# Nanobody variants against a bacterial DUF2750 domain-containing protein

Target, a DUF2750 domain-containing protein: MSKTVKTFAEAAGMTPEARYDYLVEQIKQHKVLWTLQDQDGCVMLTTEDEDCIPMWPTEEAAESWAVDDWSECQTLAIPYDEWHERWVPGMEDDDLFVAVFPVQDDLGVVIPPYELDQRLLTKQSH

Starting nanobody, numbered sequentially along the chain: DVQLVESGGGLVQAGGSLRLSCAASGFTFDDFYMYWGRQAPGKGREWVSGISWDSGNTAYAKSVKGRFTISRDNAKNTLYLQMNNLKPEDTALYYCARAIPFRRRPDYWGQGTQVTVSS

Backbone model:
């Protein structure tokens, strides 16, 4: 398969699992994750069993999600080193999950931060 | 003991500038995002600006964007707010706060410093 850089619109149309693969590849390449914040901290999405922080591969993807009730949110860049050193252990301590690249109708894959970080530490050749 | 001590407030004419400082002690300063908030007389608290651990990200309320600049000096454990083109509606008690962004609220804030902007 070719490593074609997809537009945000093309990536947003993929399945939850494909968006997860795309997120991992984008973070490995650019060494940054994107989320959203308001005056009270990061946007937090609650499922039946889990509190989640959404993570996007690009600022554009996060901005596109921040419409209607979320239009006051601002993007927050998370350099990978801060993700690994501070966000992962802190979120694990607080029992927080990651919602991977949510789109308007689909929260995406929901995983523990440690699971995402394990994929990010794996050498890319596989 | 955690302390956040604001200074630099005062009386200033509209269009003027002030620089606020927040001296932090009793904790590892660069483990926290830092925020400025304000409370005008008879109103609730309003978030003004925030800054990440290493100044890599800053954010501003719409009402102050372009006029205020947040910064921090981790070597001096000090947070700053440069306020330019001040307006009477900026009159408020200004306070700093520490936070961790994946928690929903600041967990400690200072007593504040008064800023009064005259017409």

All structures and binding outcomes here come from computation, not measurement.

## Round 1

Is Y to D at binder position 35 predicted to improve on the starting design?

No, the two are roughly equal. Y35, in the framework, only grazes target Q37, Q39 and G41, and D35 makes no lasting contact, so there seems little to lose. The start remains the working design.

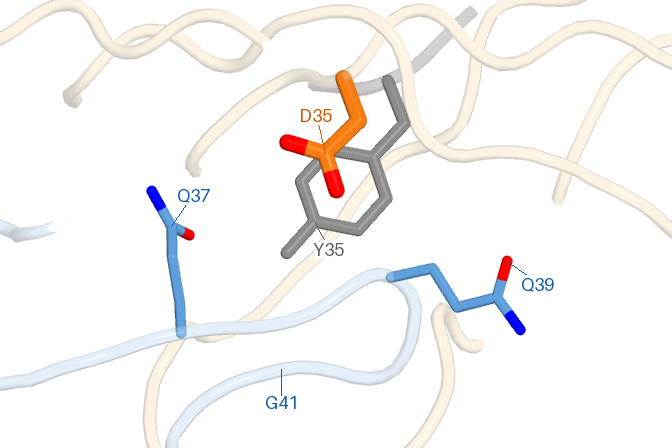
Y to D at position 35, with the old side chain gray, the new one orange and target Q37, Q39 and G41 blue. The close-ups each come from a single predicted structure, whose polar contacts are dashed; the text goes by what most predictions agree on, which may be fewer bonds.

## Round 2

Does F to W at position 102 improve predicted binding?

Yes, and the change is kept. In CDR3, F102 rests against target W87, G90, M91 and L96. W102 retains these contacts, reaches target R86 and hydrogen-bonds to target D94. Its larger ring probably covers this mostly helical, largely nonpolar patch better, while offering an NH donor that phenylalanine lacks.

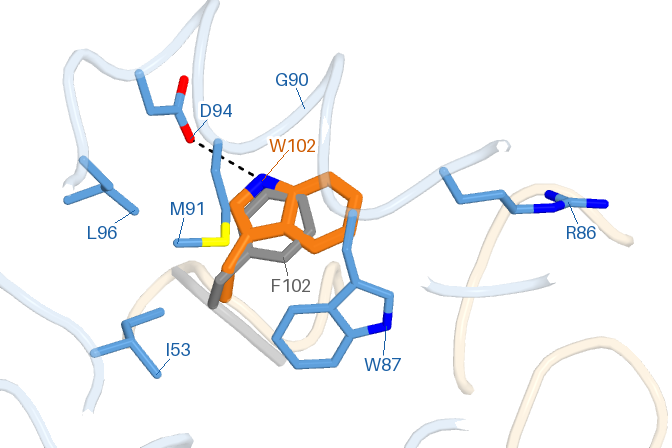
F to W at position 102, among target R86, W87, G90, M91, D94 and L96.

## Round 3

Are D to E at position 31 and D to G at position 54 together expected to raise affinity, lower it or leave it alone?

They raise predicted affinity, and both carry forward. In CDR1, the salt bridge from D31 to target R86 gives way to a glancing contact from E31. In CDR2, D54 sits near the similarly negative target E82, whereas G54 makes no stable contact, and binder S52 gains a hydrogen bond to E82. Relief of repulsion may outweigh the lost bridge, though neither change is tested alone.

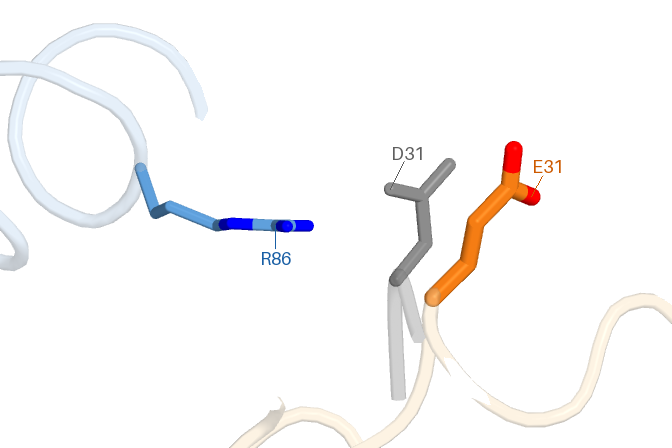
D to E at position 31, beside target R86.

## Round 4

Would P to M at position 101 with P to R at position 106 be predicted to beat the working design?

No, the pair is a step backward and is dropped. In CDR3, M101 lies against target W87 as proline does. P106 skims target D40, while R106 hydrogen-bonds to the backbone of target Q39. These contacts do not explain the decline; perhaps the prolines help hold the loop in shape.

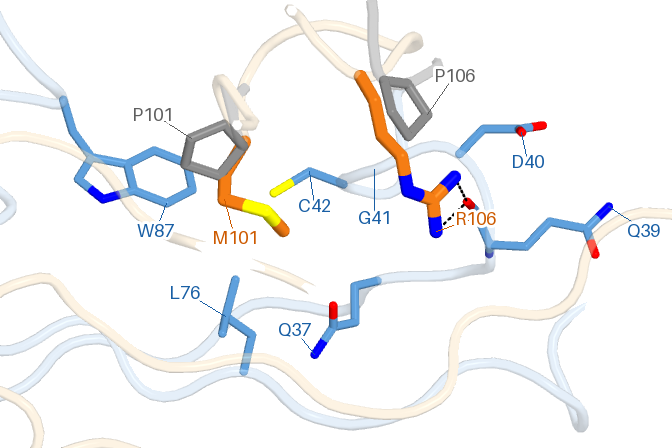
P to M at position 101 and P to R at position 106, with target Q39, D40, C42 and W87.

## Round 5

Is R to L at position 104 an improvement for binding?

No, predicted binding worsens, so R104 stays. This CDR3 arginine forms salt bridges with target D38 and D40 and hydrogen-bonds to the backbone of G41 and C42. Leucine instead touches target C42, L76 and W87. New hydrogen bonds appear elsewhere, but binder P101 loses target W87, and binder W102 loses target R86 and L96. The acidic loop appears to prefer a positive partner.

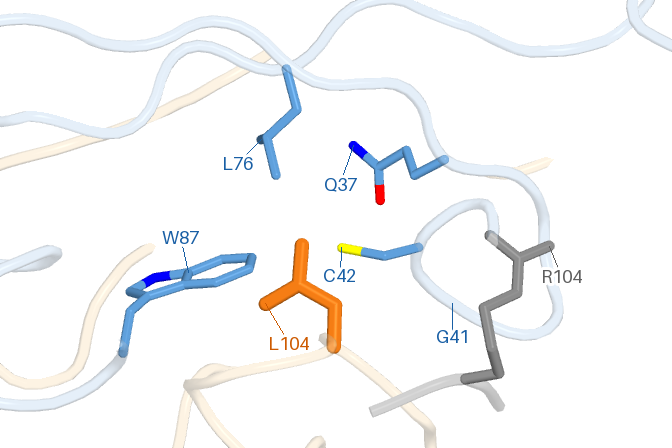
R to L at position 104 near target C42, L76 and W87, with the old binder overlaid on the new pose.

## Round 6

How should W to Y at position 53 with W to D at position 102 be classed for affinity?

The pair is predicted to reduce it sharply and is discarded. Beforehand, W53 in CDR2 leans on target E82 and R86, and W102 covers the patch around target W87. The variant cannot be placed reliably, so its contacts are unknown. Aspartate plausibly suits a nonpolar patch beside target D94 poorly, but either change could contribute.

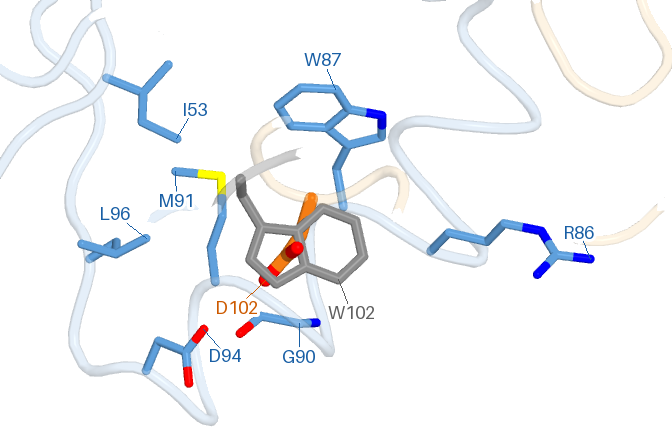
W to D at position 102, with target W87, M91, D94 and L96.

## Round 7

Is W to T at position 53 with W to F at position 102 predicted to be an improvement?

No, it is a large step backward, and both tryptophans stay. No dependable pose shows what becomes of their contacts around target E82, R86 and W87. The starting design accommodates F102, which suggests that losing the ring at 53 adds to the damage.

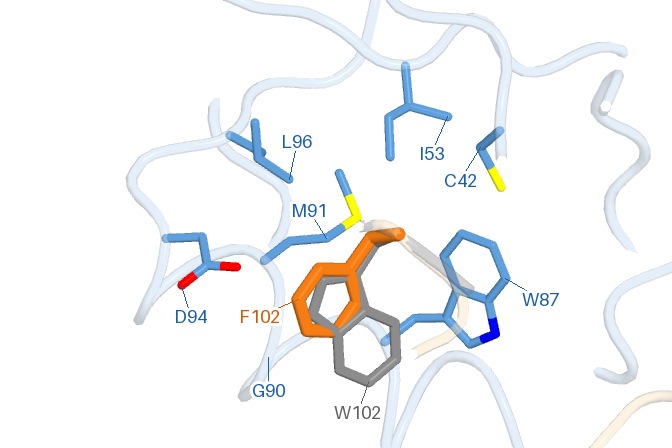
W to F at position 102, with target C42, W87, M91 and D94.

## Round 8

Does W to F at position 102 with R to K at position 105 improve modelled binding?

No, it sets binding back in the model, and neither change is kept. In CDR3, K105 preserves the backbone hydrogen bond to target D40 and adds packing there. F102 gives up target R86 and the hydrogen bond to D94, which, given round 2, is the likelier cause.

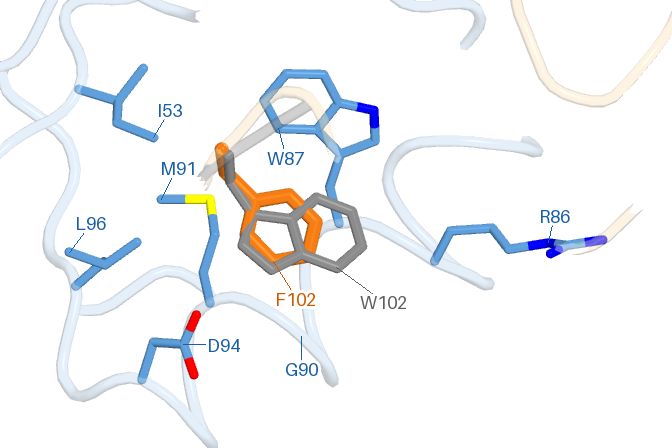
W to F at position 102, with target R86, W87 and D94.

## Round 9

Is W to Q at position 53 expected to be affinity-enhancing, affinity-reducing or neutral?

It is predicted to be strongly affinity-reducing, so W53 stays. Glutamine trades packing against target E82 and R86 for a hydrogen bond to E82. Binder Y33 and E31 gain contacts, but binder S52 and R105 lose their hydrogen bonds and W47 leaves target Q37. Polar contacts apparently cannot replace a broad ring against this helix.

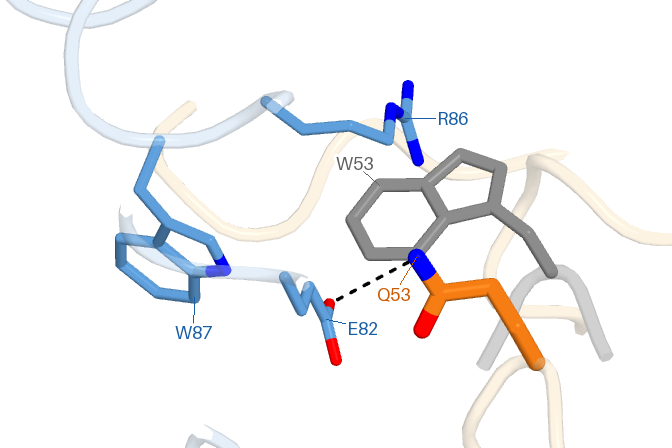
W to Q at position 53, with target E82, R86 and W87.

## Round 10

Would S to N at position 52 be predicted to improve on the working design?

No, it is a step backward, and serine stays. Both residues hydrogen-bond from CDR2 to target E82, and the variant adds a bond from binder Y33 to E82. The contacts leave this loss unexplained.

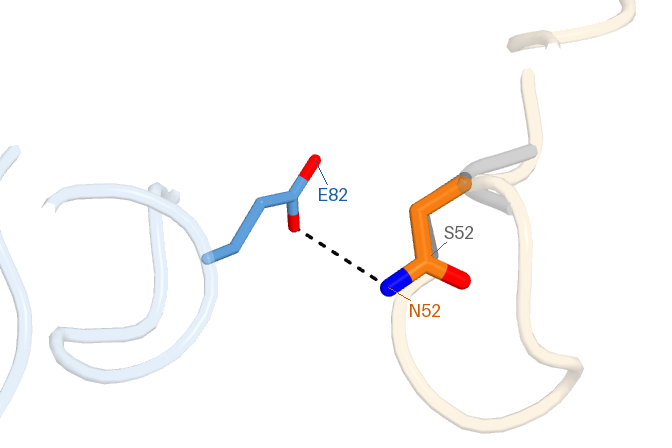
S to N at position 52, beside target E82.

## Round 11

Is N to A at position 57 better for predicted binding?

Yes, and A57 joins the working design. N57, in CDR2, hydrogen-bonds to the backbone of target A77 and touches P79; alanine keeps only the P79 contact. A small nonpolar group may suit that proline while avoiding the cost of stripping water from an amide.

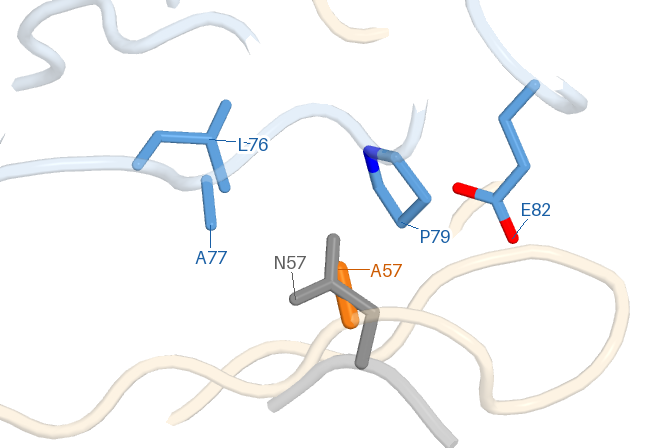
N to A at position 57, near target A77 and P79.

## Round 12

Do Y to R at position 35 and P to K at position 101 together enhance, reduce or preserve computed affinity?

They greatly reduce it in the prediction and are set aside. In the working design, Y35 hydrogen-bonds to the backbone of target Q39, while P101 meets target W87 and pairs backbones with C42. The variant has no trustworthy pose. Long, charged side chains may fit badly here, but their effects cannot be separated.

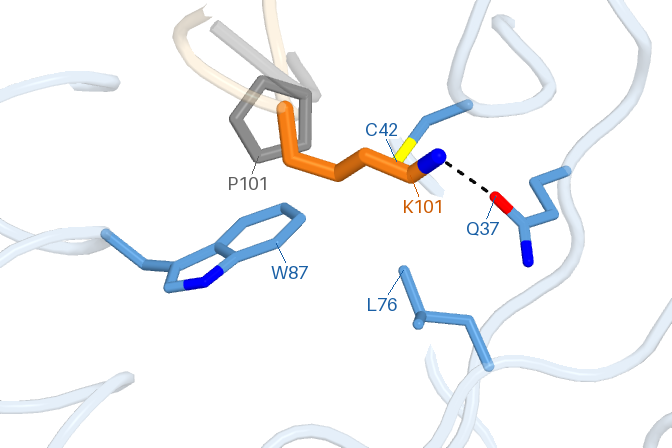
P to K at position 101, with target Q37, C42, L76 and W87.

## Round 13

Is A to I at position 57 predicted to outdo the working design?

No, it falls far behind, so alanine stays. Contact moves from target P79 to A77, and binder Y35 and S52 lose their hydrogen bonds to target Q39 and E82. The branched side chain probably crowds this spot, consistent with alanine also beating the larger asparagine.

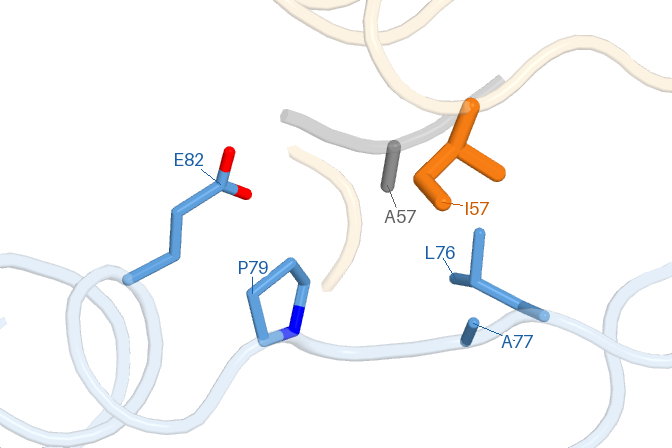
A to I at position 57, near target A77, P79 and E82.

## Round 14

Does G to Y at position 56 with W to H at position 102 improve expected binding?

No, the prediction is far worse, and both are dropped. G56, in CDR2, only brushes target P79 and E82, while W102 spans the patch around target W87. The variant's placement is too uncertain to assign contacts. Added bulk at 56, a smaller and more polar ring at 102, or both could be responsible.

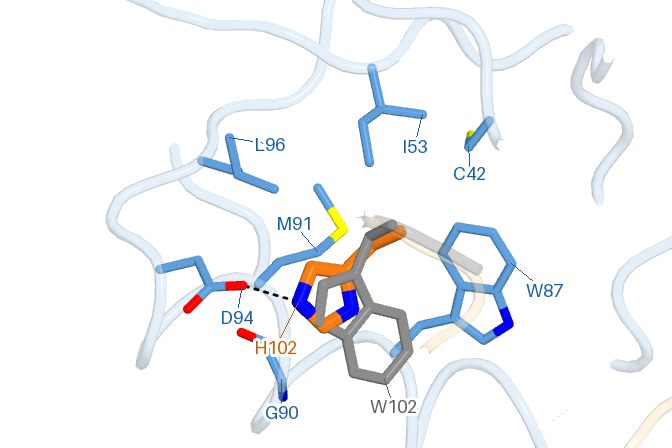
W to H at position 102, with target W87, M91, D94 and L96.

## Round 15

How is W to I at position 53 classed for affinity?

It is computed to be strongly affinity-reducing and is not kept. W53 contacts target E82, R86 and W87, but isoleucine reaches only R86. Binder D30, Y35 and A57 also lose contacts, although E31 and Y33 gain hydrogen bonds. Nonpolar character alone seems insufficient without tryptophan's breadth.

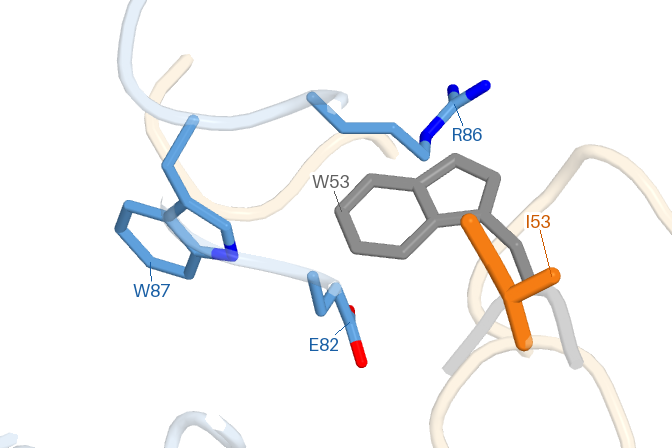
W to I at binder position 53, with target E82, R86 and W87.

## Round 16

Is A to G at position 99 with R to G at position 105 predicted to be an improvement?

Yes, and both CDR3 changes carry forward. Position 99 has no steady contact either way, and G105 keeps the backbone bond to target D40. Binder Y33 loses target L76, Y35 its bond to target Q39, and R104 its bridge to target D38. The contacts do not account for the gain; glycines may let the loop settle with less strain.

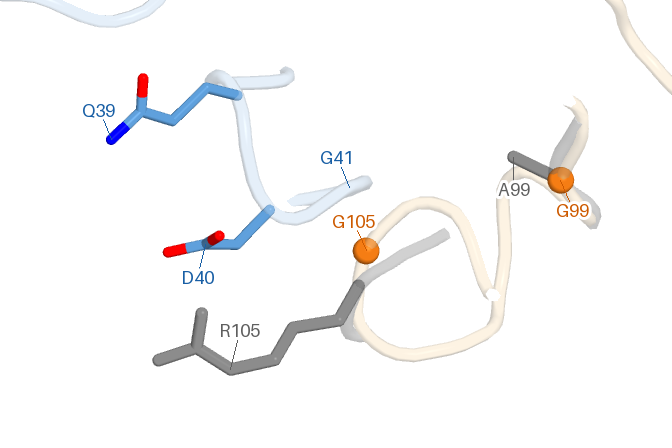
A to G at position 99 and R to G at position 105, with target Q39, D40 and G41.

## Round 17

Does S to K at position 52 improve modelled binding?

No, it is a large step backward, and S52 stays. Lysine gives up the hydrogen bond to target E82 and lies against L76, and the pose shifts. Binder R103 and R104 gain contacts, but D30, W53 and A57 lose theirs with target R86, W87 and P79, respectively. Lysine seems too long here, even though its charge complements E82.

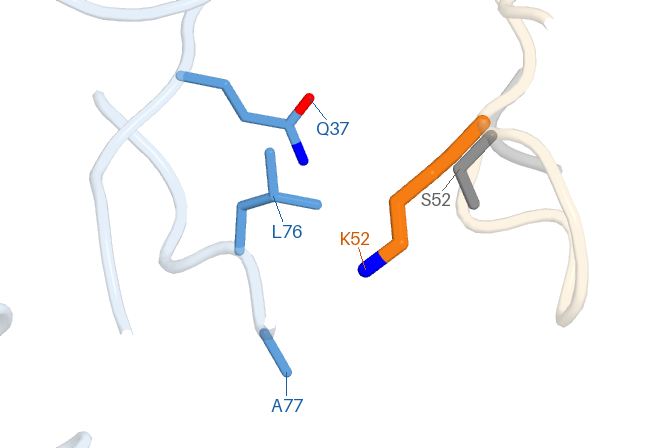
S to K at position 52 near target Q37, L76 and A77, with the old binder overlaid on the new pose.

## What this target wants

The best design comes from round 16 and is predicted to bind far better than the start. It carries E31, G54, A57, G99, W102 and G105.

Final sequence: DVQLVESGGGLVQAGGSLRLSCAASGFTFDEFYMYWGRQAPGKGREWVSGISWGSGATAYAKSVKGRFTISRDNAKNTLYLQMNNLKPEDTALYYCARGIPWRRGPDYWGQGTQVTVSS

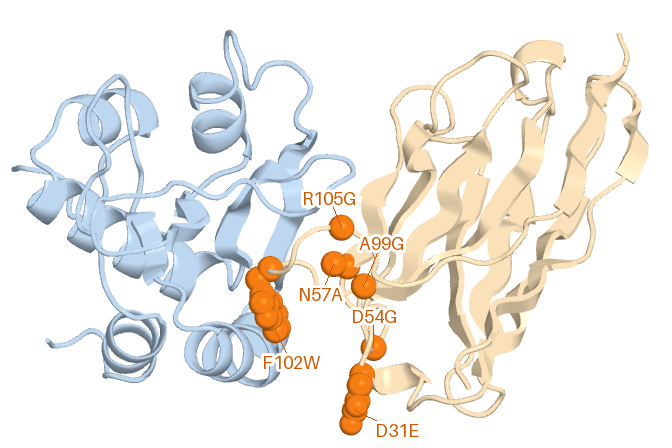
The final complex, with the target pale blue, the binder pale orange and side chains that differ from the start as orange spheres.

The predictions favor tryptophans against the target's helical surface. Binder W53 covers target E82, R86 and W87, while binder W102 covers R86, W87, G90, M91 and L96 and hydrogen-bonds to D94. Around W53 they favor small residues: S52 and the G56 backbone bond to target E82, and A57 meets target P79.

In CDR3, P101 rests on target W87, R103 forms a salt bridge with target D94, and the backbones of P101 and G105 bond to target C42 and D40. In CDR1, the D30 backbone holds target R86. Arginine is favored over leucine at 104, although it is not among the final design's main contacts.

The predictions argue against shrinking either tryptophan or enlarging residues 52 and 57. Less certainly, since the evidence comes from paired changes, they disfavor replacing the CDR3 prolines or placing a negative charge at 54, beside target E82.